Reading the interface of a minibinder against a phage head-tail adaptor

The target is a putative SPP1-family phage head-tail adaptor from Clostridium, possibly a single domain of it.

Target sequence: MSIVANMKPIILQVKEKIKKPSGATIEAWKDIKSIDIALYLTNDMKYTQSVRYNESTHTGITFYKGLNKHTNRFRDGDTIYAITKVNERGRLTSLLLKVVETNA

The site spans strands bearing Tyr40, Thr59, Ile61, Lys85, Asn87, Ser94 and Leu96, a loop bearing Arg89, Arg91 and Leu92, and the N-terminal segment. An 88-residue minibinder meets it with its first two helices.

Starting binder: EETDEEIFDELQERYLDLIEEASESGSSSAQELANYIIGELVDSTFKFDEVEEEDDDEEREEKKEEILEYFEENLDDNEEYLEEILSR

Predicted structure:
């Protein structure tokens, strides 16, 4: 049992498709639950091997399972973190994240 | 006797233990090391899974061995470094 001391709550969102009576589909993000995550600035790690792209701003780890980079993202107050990569090998979930501009 | 996958998973657990020890120590230098080790853990985890995309069996196995060697060596080095930090 390993504990990461810096894990803090963050809001997990899911993308939902809302079908209009016309048959058109729109997409909206909805908060679904709070999970614990540890977030770190990617630049502070000085590690740029094949896993990292210049589009990622943060690295994250969590024990939460079932994340999908296309349908999930995170919200921390006014800050939105999009998932650019997810890996759920072992009991750890490893994440590369990008801060998204919040203009709502 | 152990598969590469089993070896990787054992090393991942050792990484998590080291991160916990460094983070719980109360030392700011140890916390900076924990942040570095987390980055290495994440990068090696992505690399290890991505290697399965290699079609050539020999090259795939060679890359797996290189990833495991680096992963363990980096862990061993940082275990030693943490010990130095905490002994100061």

Every structure and mutation effect here is computed, not measured. Each mutant is built on and compared with the incumbent, the best design so far. Mutated positions always belong to the binder.

Problem: What happens with aspartate in place of Glu13, histidine in place of Val42 and threonine in place of Phe46?

Solution: Predicted affinity decreases sharply, and no reliable complex emerges. Glu13 in helix 1 pairs with target Arg91, while Val42 and Phe46 in helix 2 cover the target's strands. Shorter reach and lost hydrophobic surface could both matter, but the mutations cannot be separated.

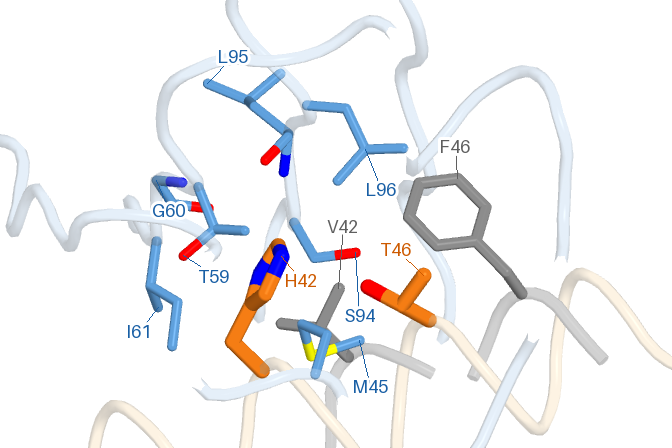
Histidine in place of Val42 and threonine in place of Phe46 near target Thr59, Ser94 and Leu96, with old side chains gray, new ones orange and target residues blue. The close-ups each come from a single predicted structure, whose polar contacts are dashed; the description keeps to bonds found in a majority of the models.

Problem: What about leucine in place of Ala34 and valine in place of Thr45, both in helix 2?

Solution: Predicted affinity is essentially unchanged, so the incumbent stays. Leucine only grazes target Asn6. Valine rests against target Asn87 as the similarly shaped threonine does, suggesting that the hydroxyl is dispensable.

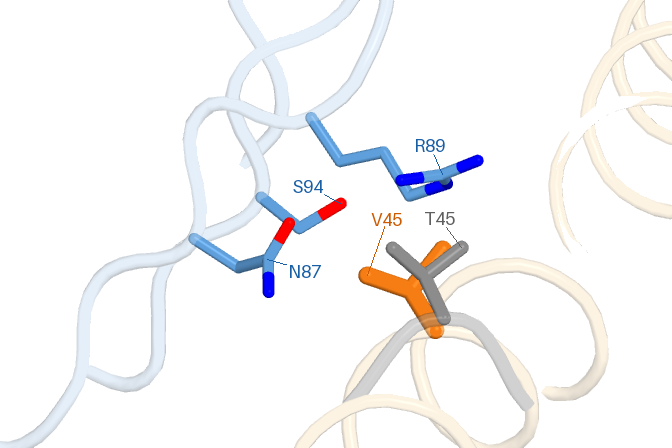
Valine in place of Thr45, with target Asn87, Arg89 and Ser94.

Problem: How does tryptophan in place of Glu13 fare?

Solution: It is a poorer predicted binder. The ring lies against target Met1, Ile3, Phe63 and Arg91, but the salt bridge to Arg91 is gone, and binder Leu41 and Val42 lose some packing. Added bulk apparently does not repay these losses.

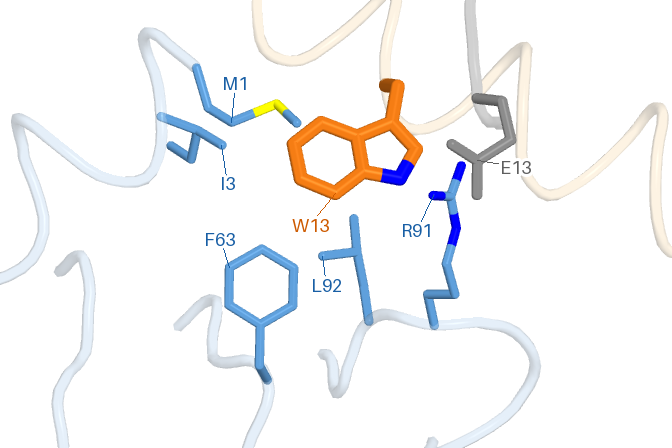
Tryptophan in place of Glu13, with target Met1, Ile3, Phe63 and Arg91.

Problem: What follows from glutamine in place of Glu5, early in helix 1?

Solution: The mutant is predicted to bind more weakly. Either side chain touches target Arg89, but binder Phe8 and Phe48 now lose hold of it. Negative charge may help keep this arginine positioned.

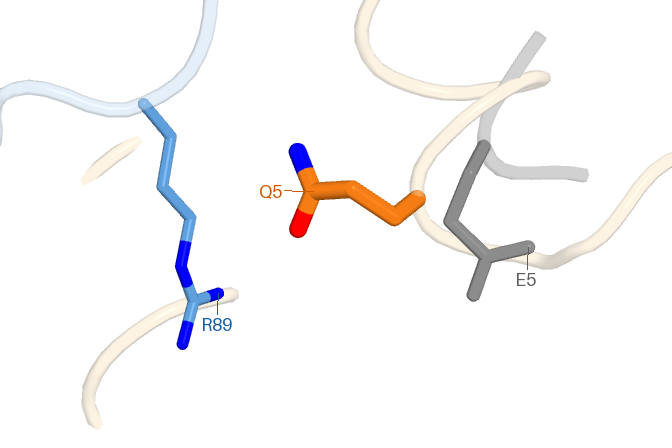
Glutamine in place of Glu5, with target Arg89.

Problem: And histidine in place of Glu50, in helix 2?

Solution: This is expected to reduce affinity. Glutamate forms a salt bridge with target Lys85, whereas the mostly neutral histidine finds no lasting partner. The missing charge pair is the likely cost.

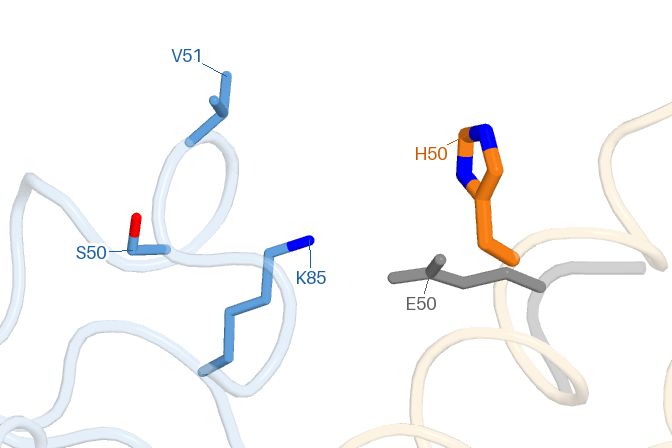
Histidine in place of Glu50, with target Ser50, Val51 and Lys85.

Problem: What do glutamate in place of Asp17 and proline in place of Ser23 do to the design?

Solution: They give a much poorer predicted binder with no dependable pose. Asp17 makes a backbone hydrogen bond with target Ser2, while Ser23 has no regular partner. Proline could distort helix 1, though its effect is not isolated.

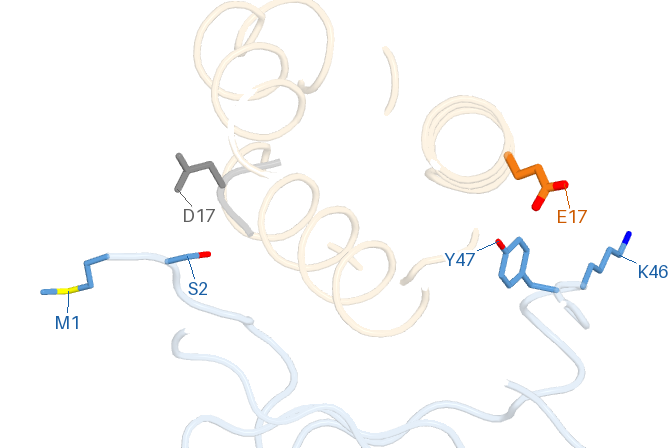
Glutamate in place of Asp17, overlaid on the incumbent's pose, with target Met1, Ser2, Lys46 and Tyr47.

Problem: What comes of alanine in place of Leu41 with tyrosine in place of Asp43, both in helix 2?

Solution: Predicted affinity decreases, and the binder's placement becomes uncertain. Leu41 nestles against target Leu92, and Asp43 against target Tyr47. Alanine may leave a gap or tyrosine may crowd its neighbors.

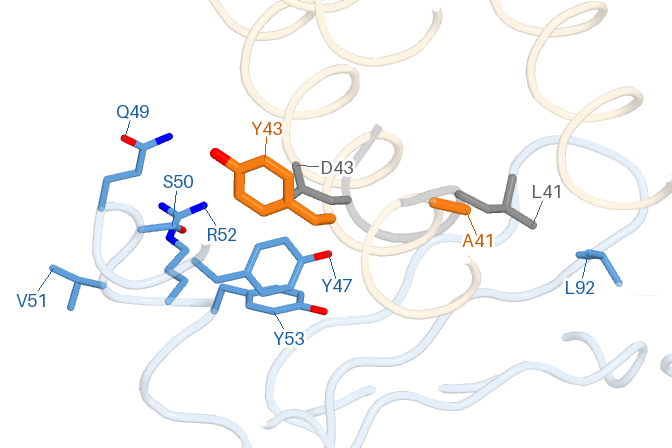
Alanine in place of Leu41 and tyrosine in place of Asp43, with target Tyr47, Tyr53 and Leu92.

Problem: How about aspartate in place of Phe8 and valine in place of Asp43?

Solution: The mutant is predicted to bind far more weakly, without a trustworthy pose. Helix 1 loses the ring lying against target Arg89, and the residue meeting target Tyr47 loses its charge. Either could be responsible.

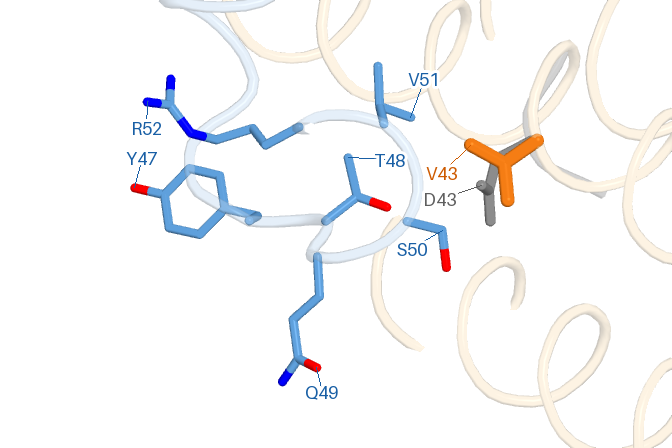
Valine in place of Asp43, with target Tyr47 through Arg52.

Problem: What results from methionine in place of Asp9, glutamate in place of Asp17 and proline in place of Asp49?

Solution: These are expected to reduce affinity greatly, and no convincing complex forms. Asp9 and Asp49 both make salt bridges with target Arg89, and Asp49 also hydrogen-bonds to target Asn87. Neither replacement can do that, and proline may bend helix 2. The change beside target Ser2 may also contribute.

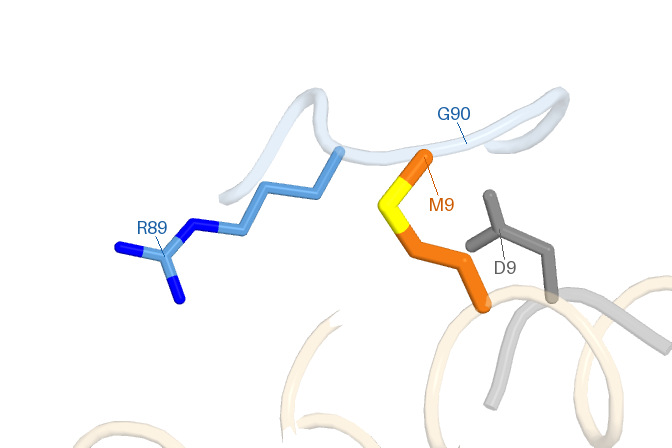
Methionine in place of Asp9, with target Arg89 and Gly90.

Problem: What is the effect of tyrosine in place of Gln31, in helix 2?

Solution: Predicted affinity decreases steeply, leaving the pose unresolved. Glutamine only brushes target Asn6, so lost contact hardly explains this. Perhaps the rigid ring lacks room.

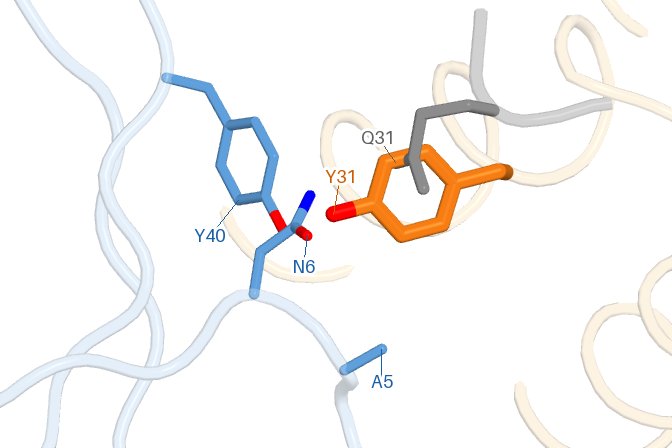
Tyrosine in place of Gln31, overlaid on the incumbent's pose, with target Ala5, Asn6 and Tyr40.

Problem: What if leucine in place of Ala34 comes with valine in place of Ile38?

Solution: This is a better predicted binder and becomes the incumbent. Leu34 reaches target Tyr40, which alanine does not, while Val38 keeps isoleucine's contact with that ring and adds target Ile61. Since the earlier Leu34 mutant brings no gain, the smaller valine may let leucine settle in, but neither mutation is tested alone.

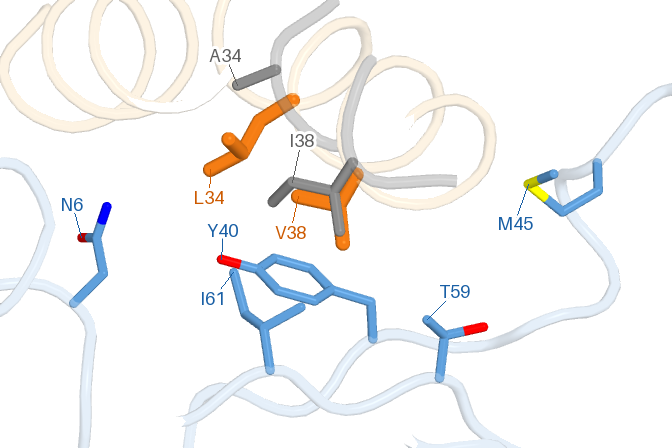
Leucine in place of Ala34 and valine in place of Ile38, with target Asn6, Tyr40 and Ile61.

Problem: Where does glycine in place of Phe8 lead?

Solution: To a far poorer predicted binder. Glycine cannot replace the ring against target Arg89, and binder Glu5, Asp9 and Phe48 also lose interactions with that arginine. Phenylalanine seems to organize the cluster, although glycine may also loosen helix 1.

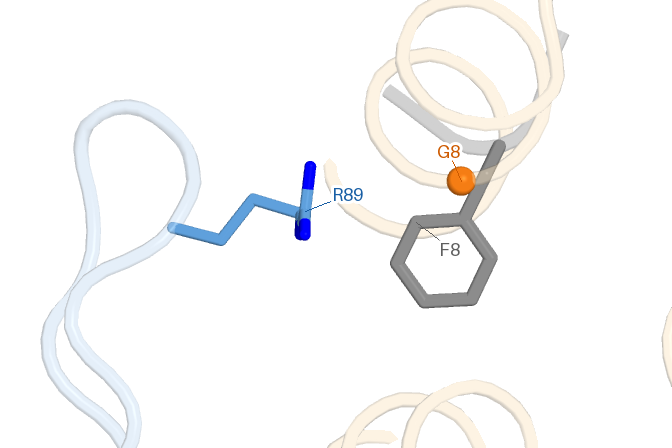
Glycine in place of Phe8, with target Arg89.

Problem: What does glutamate in place of Asp49 do?

Solution: Predicted affinity increases, and the mutation is carried forward. Both acids hydrogen-bond to target Asn87. Binder Phe46 gains target Leu95, while binder Phe48 leaves Arg89. The contacts offer no clear explanation, though glutamate's longer reach and greater helix preference may help.

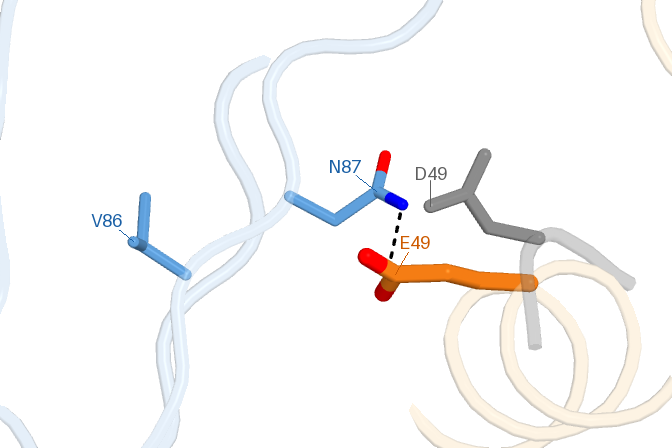
Glutamate in place of Asp49, with target Val86 and Asn87.

Problem: And serine in place of Asn35, in helix 2?

Solution: Predicted affinity holds about steady, and the incumbent remains. The shorter serine scarcely reaches target Tyr40, so asparagine's packing there appears to contribute little.

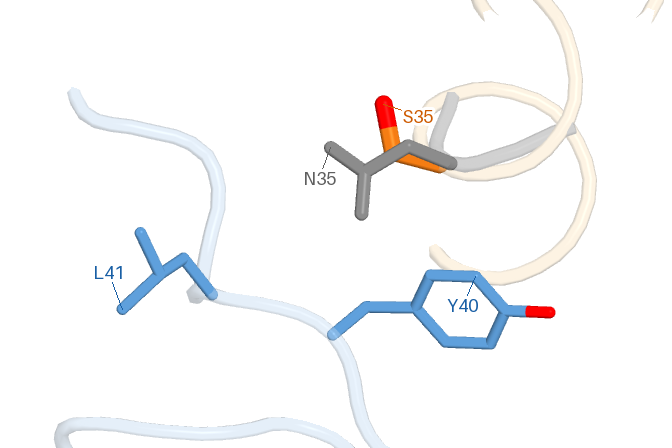
Serine in place of Asn35, with target Tyr40 and Leu41.

Problem: What about lysine in place of Glu24, in helix 1?

Solution: The mutant is predicted to bind about as tightly, and is not adopted. Neither side chain engages the target consistently, which probably explains why charge reversal is tolerated.

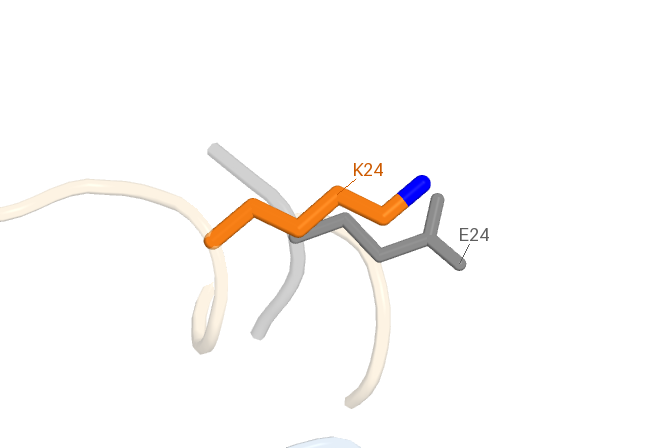
Lysine in place of Glu24, with no target residue near enough to draw.

Problem: How do proline in place of Asp4, serine in place of Asn35 and asparagine in place of Gly39 perform together?

Solution: They are expected to enhance affinity, and all three enter the incumbent. Position 4, near the start of helix 1, stays clear of the target, and Ser35 rests on target Tyr40. In helix 2, Asn39 exchanges glycine's backbone hydrogen bond to target Lys46 for bonds to target Thr59 and the backbone of target Leu41. Binder Val42 gains target Leu96, while binder Asp43 and Glu50 shed some contacts. Ser35 alone is neutral, and Asn39's amide is a plausible source of the gain, but it is not isolated from Pro4.

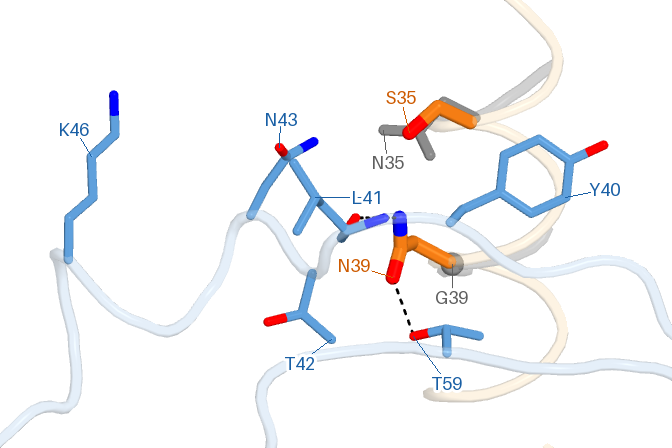
Serine in place of Asn35 and asparagine in place of Gly39, with target Tyr40, Leu41, Lys46 and Thr59.

Problem: What follows from aspartate in place of Glu50 and glutamate in place of Tyr81?

Solution: The mutant is predicted to bind more weakly. Asp50 keeps the salt bridge to target Lys85 and adds one to target Arg52, yet binder Gln12, Ser23 and Leu41 lose contacts. Position 81, in helix 3, has no stable target contact either way. The shorter acid may shift the pose, or losing tyrosine may unsettle the fold.

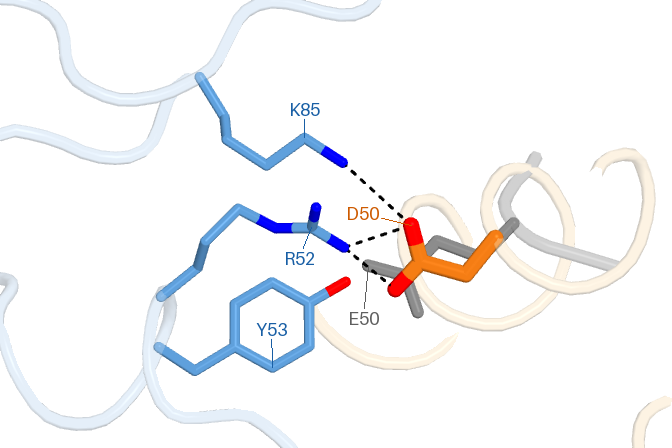
Aspartate in place of Glu50, with target Arg52, Tyr53 and Lys85.

The best design overall carries Pro4, Leu34, Ser35, Val38, Asn39 and Glu49. It is a far better predicted binder than the start, with a confidently modelled interface.

Final binder: EETPEEIFDELQERYLDLIEEASESGSSSAQELLSYIVNELVDSTFKFEEVEEEDDDEEREEKKEEILEYFEENLDDNEEYLEEILSR

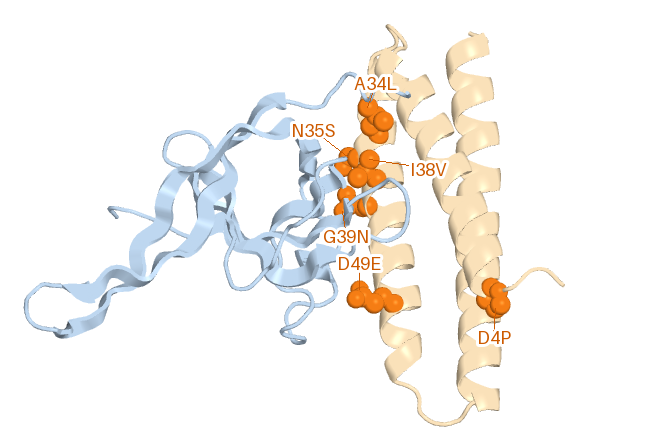
The final complex, with the target pale blue, the binder pale orange and side chains that differ from the start as orange spheres.

What does this target want? The predictions favor an aromatic ring at binder position 8 against target Arg89, flanked by acids at 5 and 9, with glutamates at 13 and 50 facing target Arg91 and Lys85. Along helix 2, they favor Leu34 with Val38 against target Tyr40 and Ile61, and hydrogen-bonding side chains at 39 and 49 for target Thr59 and Asn87. Hydrophobic Leu41, Val42 and Phe46 of the binder cover target Leu92 and the strands, though none is tested singly. Binder positions 24, 35 and 45 appear more forgiving.

The predictions argue against removing the ring at 8, giving up the charge at 5, 13 or 50, and placing tyrosine at 31. Prolines within the helices are suspect, though tried only alongside other mutations.